# A helical minibinder against a Campylobacter carbon-nitrogen hydrolase family protein

The target is a carbon-nitrogen hydrolase family protein from Campylobacter, or possibly one domain of it.

Target sequence: MSKIAALQFPTLALSESRLDYYLKASKDNGANLVVLGEYVINSFFTELLHMPKNMIKEQSEAKKESLIKLAKKYELEIIAPYVSVEAKSYKKLCLKVTPNGVKSYEQQILMPYEHWNEEKFFSNKTPSELKIFTFNYEKLKCALLFGFETHFDIFWQQIMAKKIDLVIVPSACTFESKQRWEELLKTRAFLNSTSILRVNRIGKTKDEWNFYGDTLFINAFGEIESKLGSEEEMLIIEPKKSDEARKLWGFDKILKNF

Starting binder, 89 residues: MIYEAIKELLEEQAEKYEEKGNYKAAFDFEDVLGDMIGFGYFRKKLMKAESEEELKKVLKELSKYSGGNEEYFKDKFDKALERYEERKK

This is the structural model for those sequences.
Amino acid sequence: MSKIAALQFPTLALSESRLDYYLKASKDNGANLVVLGEYVINSFFTELLHMPKNMIKEQSEAKKESLIKLAKKYELEIIAPYVSVEAKSYKKLCLKVTPNGVKSYEQQILMPYEHWNEEKFFSNKTPSELKIFTFNYEKLKCALLFGFETHFDIFWQQIMAKKIDLVIVPSACTFESKQRWEELLKTRAFLNSTSILRVNRIGKTKDEWNFYGDTLFINAFGEIESKLGSEEEMLIIEPKKSDEARKLWGFDKILKNF
Amino acid sequence: MIYEAIKELLEEQAEKYEEKGNYKAAFDFEDVLGDMIGFGYFRKKLMKAESEEELKKVLKELSKYSGGNEEYFKDKFDKALERYEERKK
């Protein structure tokens, strides 16, 4: 039984108490993997722009230490988006923290829009060849995509080719985009015969950005099986291997004829 | 002095709500406390504060960086200050 917990949070303070409580609850419910949304460990990047660098460093280091400690305490794997403080810049990462170590994934395509310009804050480099990040969780083949990256077909082509069972999408989705995101992810799941867990943050920034939650799990047939509202909450999912959906529709086999 | 008293009152409030089973409210007080202690720049400024007015200014500035709980941050601090004033009597 491959249970996964999604934790829908606002940006966490330095105190470990809130995270500790929900990680215990996740473990008690049988989950061995826990997923956080974007900008839960760190403040939203527009807030970071006005934050002294040494405060950002304190935030990042304290939270990473907490993740390592808690992953060991509960014998959990934790997927947590994370801002890495570099000598002269910042990188937008996602950590996979286990009792045995930490692996990091660097976001490959940053949001470049004038109103949401992550490229002006983060120094992430888009590689010459975009590659989907994959890992195994129990018997499931998993992929990791940052929210914005879900818009790009190149990642989904690889997801289908690699027969991914579950795509994990940490995100920070705002305002009137709820329906658009649900429609996008349902379609992506169906067309690529993969389930999707999208974990969003909640809360408001000073700039009036409102992150609405709507954390959701979509099966490999493109159907929403469960979702959260707008509050701080845990979602337990039990994803299945995507073999049945892949066999039924066979999109990957049909595509190979061309 | 005033910093230590406010710290103690925030701890008291967190314990009170935890005992009532209101874990989310308890976490909100612990969040304020954690950021007061954990951000070195602000902790130093809070420890130097000699008046309630100075403390409020520093905490207002700190609350801008406390993420999505800014409104609760201000509310929880104001409640601690209110209890501090009551105890001075």
């Amino acid at each position: 039984m491959s249970k996964i917990a999604a934790l829908q949070f606002p940006t966490l303070a330095l105190s470990e108490s809130r995270l500790d409580y929900y990680l215990k609850a996740s473990k008690d419910n049988g989950a061995n993997l826990v997923v956080l949304g974007e900008y839960v460990i760190n403040s939203f990047f527009t807030e970071l722009l006005h934050m002294p660098k040494n405060m950002i460093k304190e935030q990042s280091e304290a939270k990473k230490e907490s993740l390592i400690k808690l992953a060991k305490k509960y014998e959990l794997e934790i997927i947590a988006p994370y801002v890495s403080v570099e000598a002269k810049s910042y990188k937008k990462l996602c950590l996979k923290v286990t009792p045995n170590g930490v692996k990091s994934y660097e976001q490959q395509i940053l949001m470049p829009y004038e109103h949401w310009n992550e490229e002006k804050f983060f120094s992430n480099k888009t590689p010459s060849e975009l590659k989907i990040f994959t890992f195994n969780y129990e018997k499931l083949k998993c992929a990791l995509l940052f929210g914005f990256e879900t818009h790009f077909d190149i990642f989904w082509q690889q997801i289908m080719a690699k027969k991914i069972d579950l795509v994990i999408v940490p995100s920070a989705c705002t305002f009137e985009s709820k329906q658009r995101w649900e429609e996008l992810l349902k379609t992506r799941a169906f067309l690529n015969s993969t389930s999707i867990l999208r974990v969003n943050r909640i809360g408001k920034t000073k700039d009036e950005w409102n992150f609405y939650g709507d954390t959701l799990f979509i099966n490999a047939f493109g159907e929403i099986e469960s979702k959260l509202g707008s509050e701080e909450e845990m979602l337990i999912i039990e994803p299945k291997k995507s073999d049945e959906a892949r066999k039924l529709w066979g999109f990957d086999k049909i595509l190979k004829n061309f | 002095m005033i910093y230590e008293a406010i710290k103690e009152l925030l701890e008291e409030q967190a314990e009170k709500y935890e005992e009532k089973g209101n874990y989310k409210a308890a976490f909100d007080f612990e969040d304020v406390l954690g950021d007061m202690i954990g951000f070195g720049y602000f902790r130093k400024k809070l420890m130097k504060a000699e008046s309630e007015e100075e403390l409020k200014k520093v905490l207002k500035e700190l609350s801008k960086y406390s993420g999505g709980n800014e409104e609760y941050f201000k509310d929880k601090f104001d409640k601690a200050l209110e209890r501090y004033e009551e105890r001075k009597k």

Every structure here is predicted and every binding outcome is inferred from those predictions, with nothing measured.

The binder lays its second helix along the target. Its Tyr23 and Phe27 rest against target Tyr21, while its Asp28 and Asp31 form salt bridges with target Arg18. Farther along, binder Phe39, Phe42 and Tyr65 gather around target Met55, and binder Glu70 lies against target Lys206.

## p.Lys24Leu

Binder Lys24, in helix 2, rests against target Glu232 and hydrogen-bonds to its backbone. With p.Lys24Leu introduced, the predicted affinity holds steady.

Leucine cannot make that bond and only grazes target Arg18, Tyr22 and Glu232. The lysine's bond may be worth little, as is common where water competes for polar groups. The starting design stays in place.

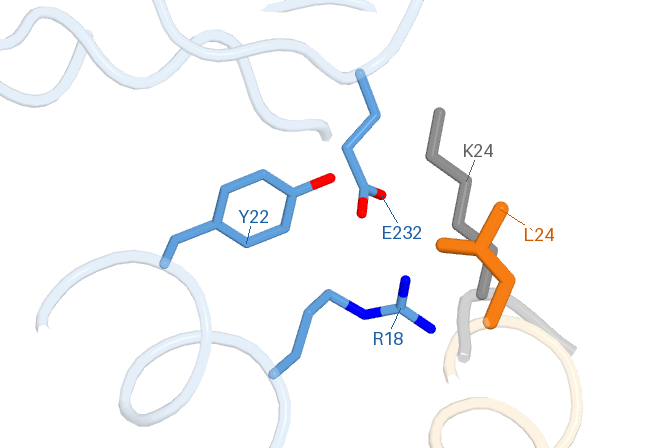
The p.Lys24Leu substitution near target Arg18, Tyr22 and Glu232, with the old side chain in gray, the new one in orange and target residues in blue. In every panel, a dashed line is a polar contact in that particular model; a bond that most other predictions lack is treated as absent in the text.

## p.Gly67Val and p.Tyr72Arg

Binder Gly67, in a loop, makes only glancing contact with target Thr11, and Tyr72, in helix 5, has no consistent contact. Together, p.Gly67Val and p.Tyr72Arg yield a likely better binder than the starting design.

Val67 settles against target Thr11, Leu12 and Ala13. Arg72 comes near the like charge of target Arg18, and binder Phe39 loses touch with target Gln59. A branched nonpolar group covering surface that glycine left bare is a plausible source of the gain, though neither substitution is tested alone. Both are carried forward.

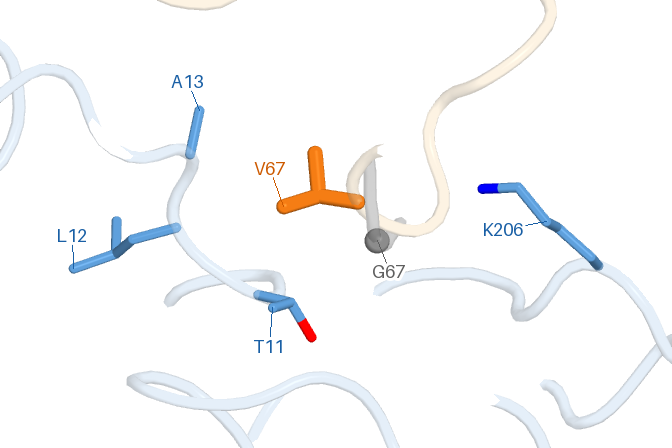
The p.Gly67Val substitution with target Thr11, Leu12, Ala13 and Lys206.

## p.Glu70Ile

Binder Glu70, in helix 5, lies against target Lys206. If p.Glu70Ile is engineered into the best design so far, the target is predicted to find it a tighter partner.

Ile70 makes no lasting contact with the target, so direct packing does not explain the gain. Binder Arg72 is no longer close to target Arg18, which may relieve some repulsion. The substitution is kept, and the best design so far now carries Val67, Ile70 and Arg72.

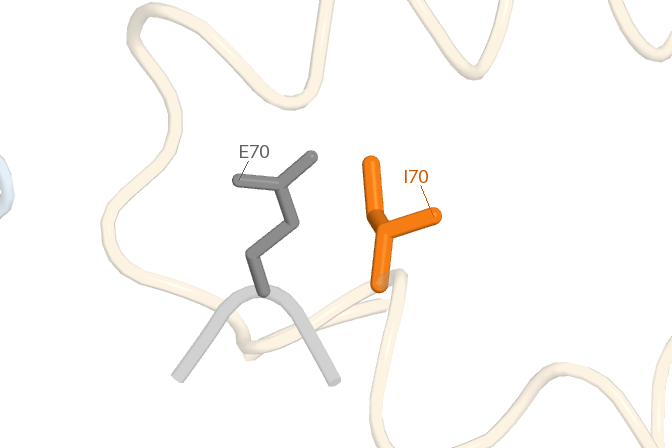
The p.Glu70Ile substitution, with the old binder laid onto the new pose and no target residue near enough to draw.

## p.Lys24Leu in the new background

Binder Lys24 still leans on target Glu232 and bonds to its backbone. In this background, the p.Lys24Leu mutant brings neither gain nor loss in predicted binding.

Leucine again only brushes target Arg18, Tyr22 and Glu232. The changes around positions 67 to 72 seem not to alter what this site tolerates, and lysine stays.

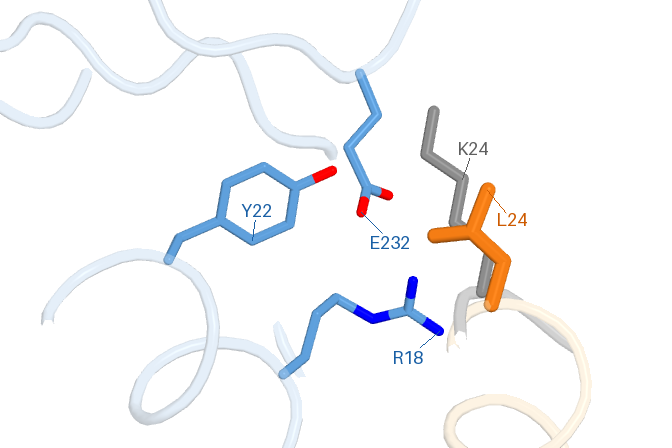
The p.Lys24Leu substitution beside target Arg18, Tyr22 and Glu232.

## p.Lys24Leu and p.Ala80Val

Here the replacement of binder Lys24, the partner of target Glu232, is paired with a change at Ala80, a helix 5 residue with no regular target contact. With p.Lys24Leu and p.Ala80Val introduced, the computed affinity stays about level.

Leu24 makes the same faint contacts as before, and Val80 does not engage the target. Extra nonpolar bulk presumably offers little where it meets no partner. Neither substitution is kept.

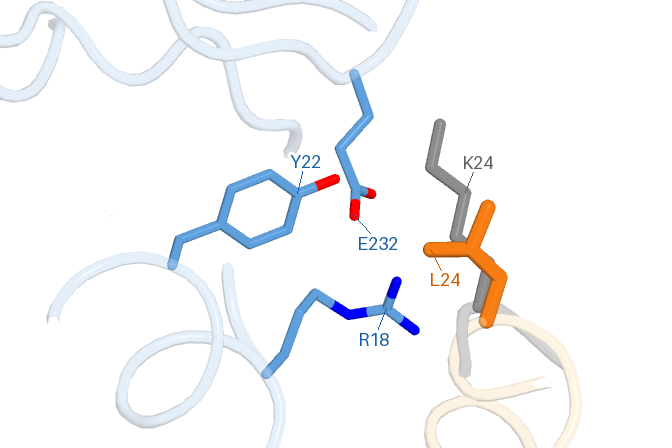
The p.Lys24Leu substitution of this double mutant, with target Arg18, Tyr22 and Glu232.

## p.Lys64Ser and p.Ser66Ala

Binder Lys64, in helix 4, only skims target Lys206, while Ser66, in the following loop, hydrogen-bonds to that residue through its own backbone. Combining p.Lys64Ser and p.Ser66Ala gives a likely poorer binder than the best design so far.

Ser64 skims the same lysine, and Ala66 preserves the backbone bond. The visible loss lies elsewhere, as binder Phe39 gives up a contact it had acquired with target Met51. The serine hydroxyl at 66 may help shape the loop, but the local contacts do not show a cause. The pair is set aside.

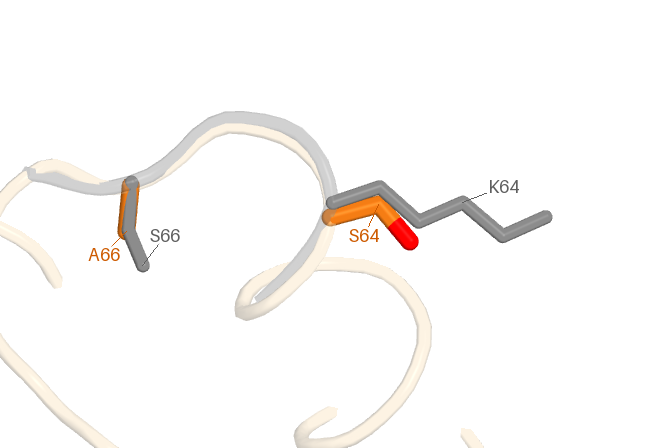
The p.Ser66Ala and p.Lys64Ser substitutions, with no target residue close enough to draw.

## p.Glu30Asp and p.Ser63Lys

Binder Glu30, in helix 2, lies against target Ser17 and hydrogen-bonds to it. Ser63, in helix 4, bonds to target Lys206 through its backbone. If p.Glu30Asp and p.Ser63Lys are built in, the target is expected to find an essentially unchanged partner.

The shorter Asp30 still reaches Ser17, and Lys63 retains the backbone bond, which needs no particular side chain. Binder Phe39 slips away from target Glu58 without evident cost. Neither substitution is adopted.

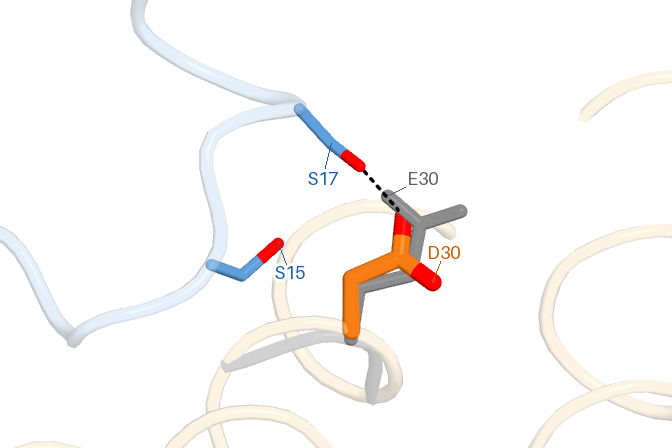
The p.Glu30Asp substitution with target Ser15 and Ser17.

## p.Phe27Ile and p.Asp35Ala

Both positions lie in binder helix 2. Phe27 spreads across target Ser17, Arg18 and Tyr21, while Asp35 touches target Ala13 and hydrogen-bonds to the backbone of Leu14. The mutant with p.Phe27Ile and p.Asp35Ala is predicted to bind far worse and is dropped.

Ile27 keeps Arg18 and Tyr21 but misses Ser17, and Ala35 no longer holds the target at all. The effects spread: binder Lys24 and Ser66 lose their bonds to target Glu232 and Lys206, and Phe39 trades target Met51 for Gln59.

A new hydrogen bond from binder Ser66 to target Glu47 and a salt bridge from binder Glu71 to target Lys206 do not compensate. Removing a broad ring and a polar anchor together probably lets the binder shift, though their shares cannot be separated.

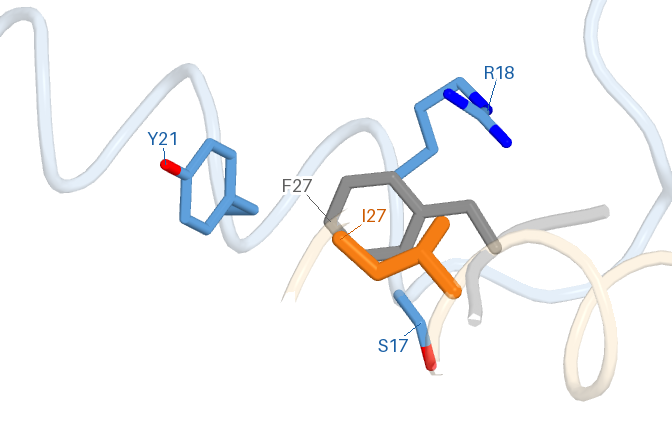
The p.Phe27Ile substitution with target Ser17, Arg18 and Tyr21.

## p.Tyr65Phe

Binder Tyr65, in helix 4, nestles against target Met51, Pro52 and Met55. With p.Tyr65Phe introduced, the modelled affinity is about the same.

Phe65 meets the same residues. Methionine and proline both pair well with aromatic faces, so the ring probably does the work and the hydroxyl adds little. Tyrosine is retained.

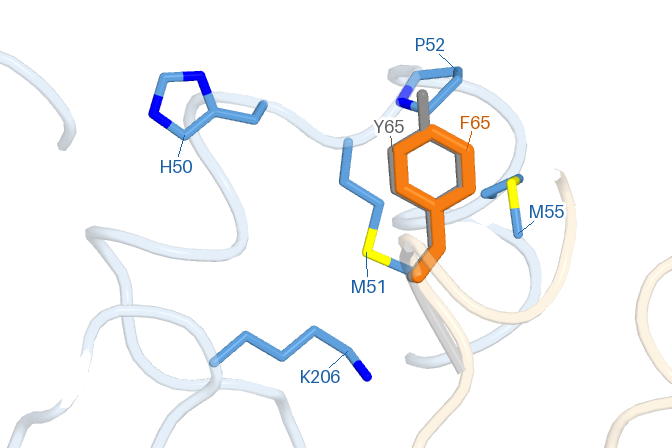
The p.Tyr65Phe substitution among target His50, Met51, Pro52, Met55 and Lys206.

## p.Phe27Leu and p.Phe42Trp

Binder Phe27 covers target Ser17, Arg18 and Tyr21, and Phe42, in helix 3, sits on target Met55. Placing p.Phe27Leu and p.Phe42Trp in the binder likely makes it poorer than the best design so far.

Each new side chain keeps its predecessor's partners, yet binder Glu30 loses its hydrogen bond to target Ser17, and Phe39 parts from target Met51. Leucine may support helix 2 less well than a flat ring, or tryptophan may crowd the methionine patch. Both phenylalanines stay.

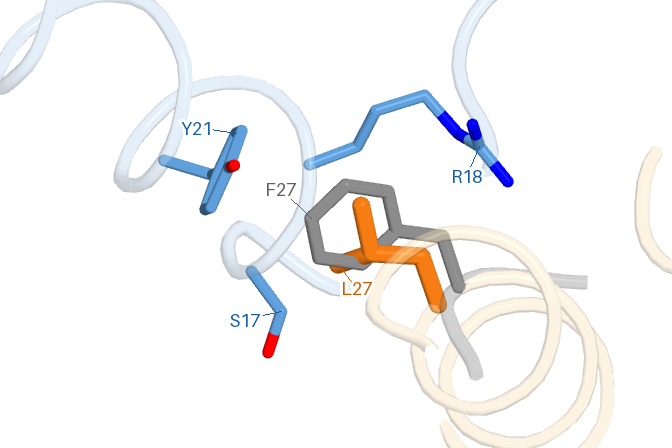
The p.Phe27Leu substitution with target Ser17, Arg18 and Tyr21.

## p.Lys64Ser

Binder Lys64 has only a marginal contact with target Lys206. If p.Lys64Ser is made alone, the target is predicted to hold the binder about as tightly as before.

Ser64 is equally marginal, and the substitution is not kept. The result suggests that the earlier decline came from p.Ser66Ala, either alone or in combination with this change.

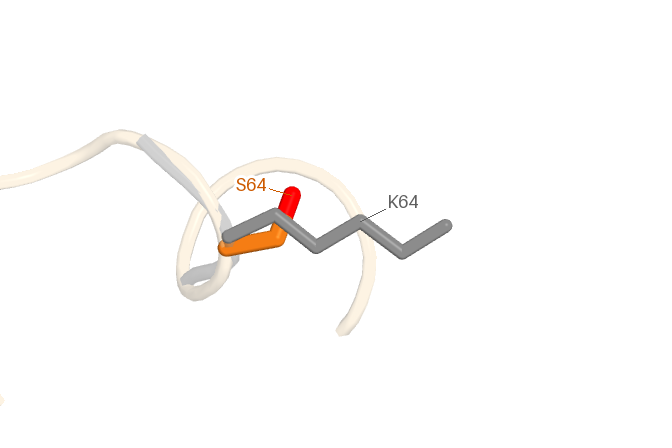
The p.Lys64Ser substitution, with no target residue within drawing range.

## p.Phe39Gln and p.Lys64Arg

Binder Phe39, in the loop before helix 3, lies among target Leu14, Met51, Met55 and Glu58, whereas Lys64 just grazes target Lys206. The mutant carrying p.Phe39Gln and p.Lys64Arg is expected to bind worse and is discarded.

Gln39 keeps Leu14 and hydrogen-bonds to target Gln59, but leaves Glu58 and the methionines. Arg64 remains peripheral. A polar amide is probably a poor exchange for a ring in this largely nonpolar patch, although a contribution from the arginine cannot be excluded.

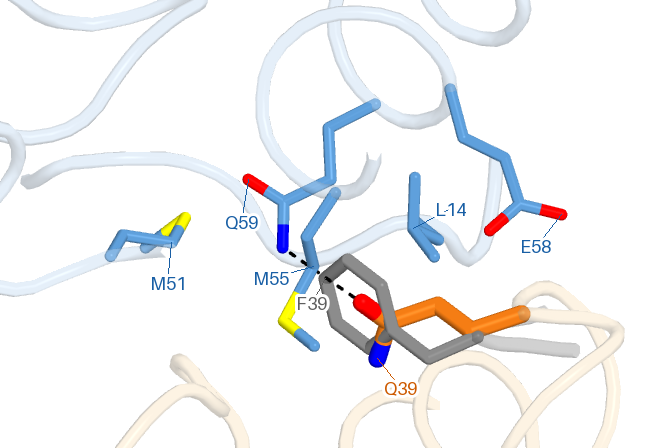
The p.Phe39Gln substitution with target Leu14, Met51, Met55, Glu58 and Gln59.

## p.Tyr23Phe

Binder Tyr23, in helix 2, rests on target Tyr21. With p.Tyr23Phe introduced, the predicted affinity shows no clear change.

Phe23 maintains the contact between the rings, which suggests that the hydroxyl is dispensable here too. The best design so far keeps its tyrosine.

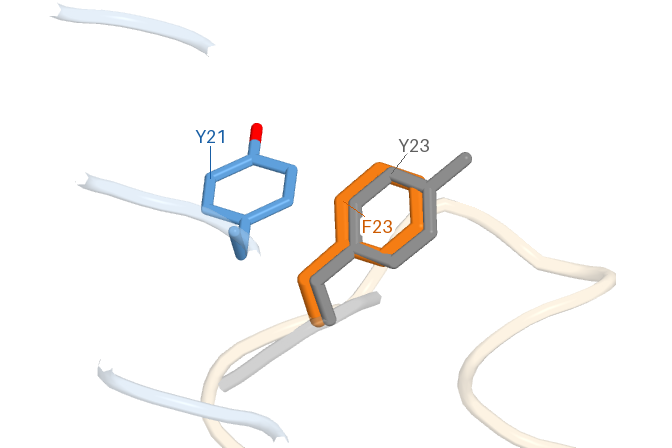
The p.Tyr23Phe substitution beside target Tyr21.

## p.Tyr23Trp and p.Asp31Asn

Binder Tyr23 leans on target Tyr21, and Asp31, along the same helix, touches target Ala13 and forms a salt bridge with Arg18. With p.Tyr23Trp and p.Asp31Asn, the binder is likely weaker than the best design so far.

Trp23 still meets Tyr21 and Asn31 still meets Ala13, but the neutral amide cannot sustain the salt bridge. The lost charge is the most evident explanation, though the larger ring is not tested alone. Neither substitution is carried forward.

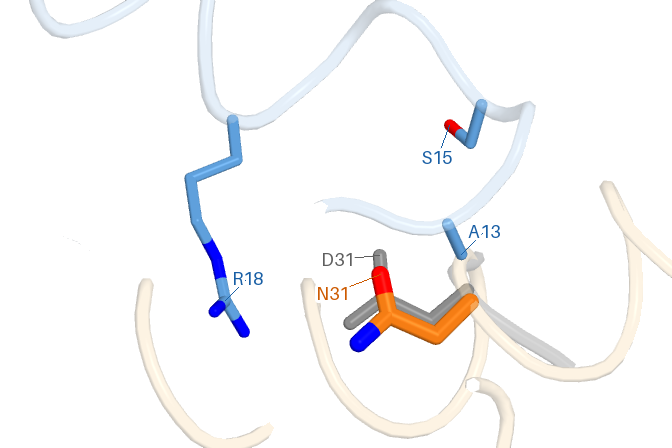
The p.Asp31Asn substitution with target Ala13, Ser15 and Arg18.

## The best design and what the target favors

The best design overall combines p.Gly67Val, p.Glu70Ile and p.Tyr72Arg. It is predicted to bind far better than the starting design, and its interface is modelled with confidence.

Final sequence: MIYEAIKELLEEQAEKYEEKGNYKAAFDFEDVLGDMIGFGYFRKKLMKAESEEELKKVLKELSKYSVGNIERFKDKFDKALERYEERKK

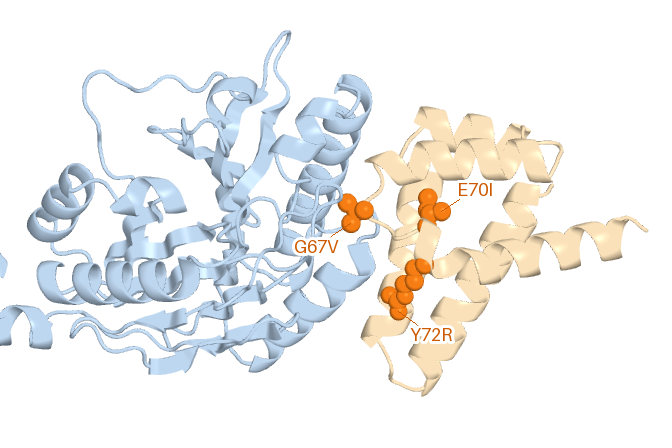
The final complex, with the target in pale blue, the binder in pale orange and side chains that differ from the start as orange spheres.

Along binder helix 2, the predictions favor phenylalanine at 27 over target Ser17, Arg18 and Tyr21, aspartates at 28 and 31 facing Arg18, and aspartate at 35 bonding to the Leu14 backbone. Around the target's methionines, they favor aromatic rings at binder positions 39, 42 and 65. They also favor valine at 67 against target Thr11, Leu12 and Ala13, serine at 66, and isoleucine over glutamate at 70, apparently for an indirect reason. Apart from position 70, these preferences rest on paired substitutions or modelled contacts.

There is latitude elsewhere in the binder: tyrosine or phenylalanine at 23 and 65, either acid at 30, lysine or leucine at 24, and serine or lysine at 63 and 64. The changes to avoid, as far as the predictions show, are those that shrink the ring at 27, strip the carboxylate from 31 or 35, or make 39 polar. Tryptophan at 23 or 42 and alanine at 66 also call for caution, since each appears only in a mutant predicted to bind less well.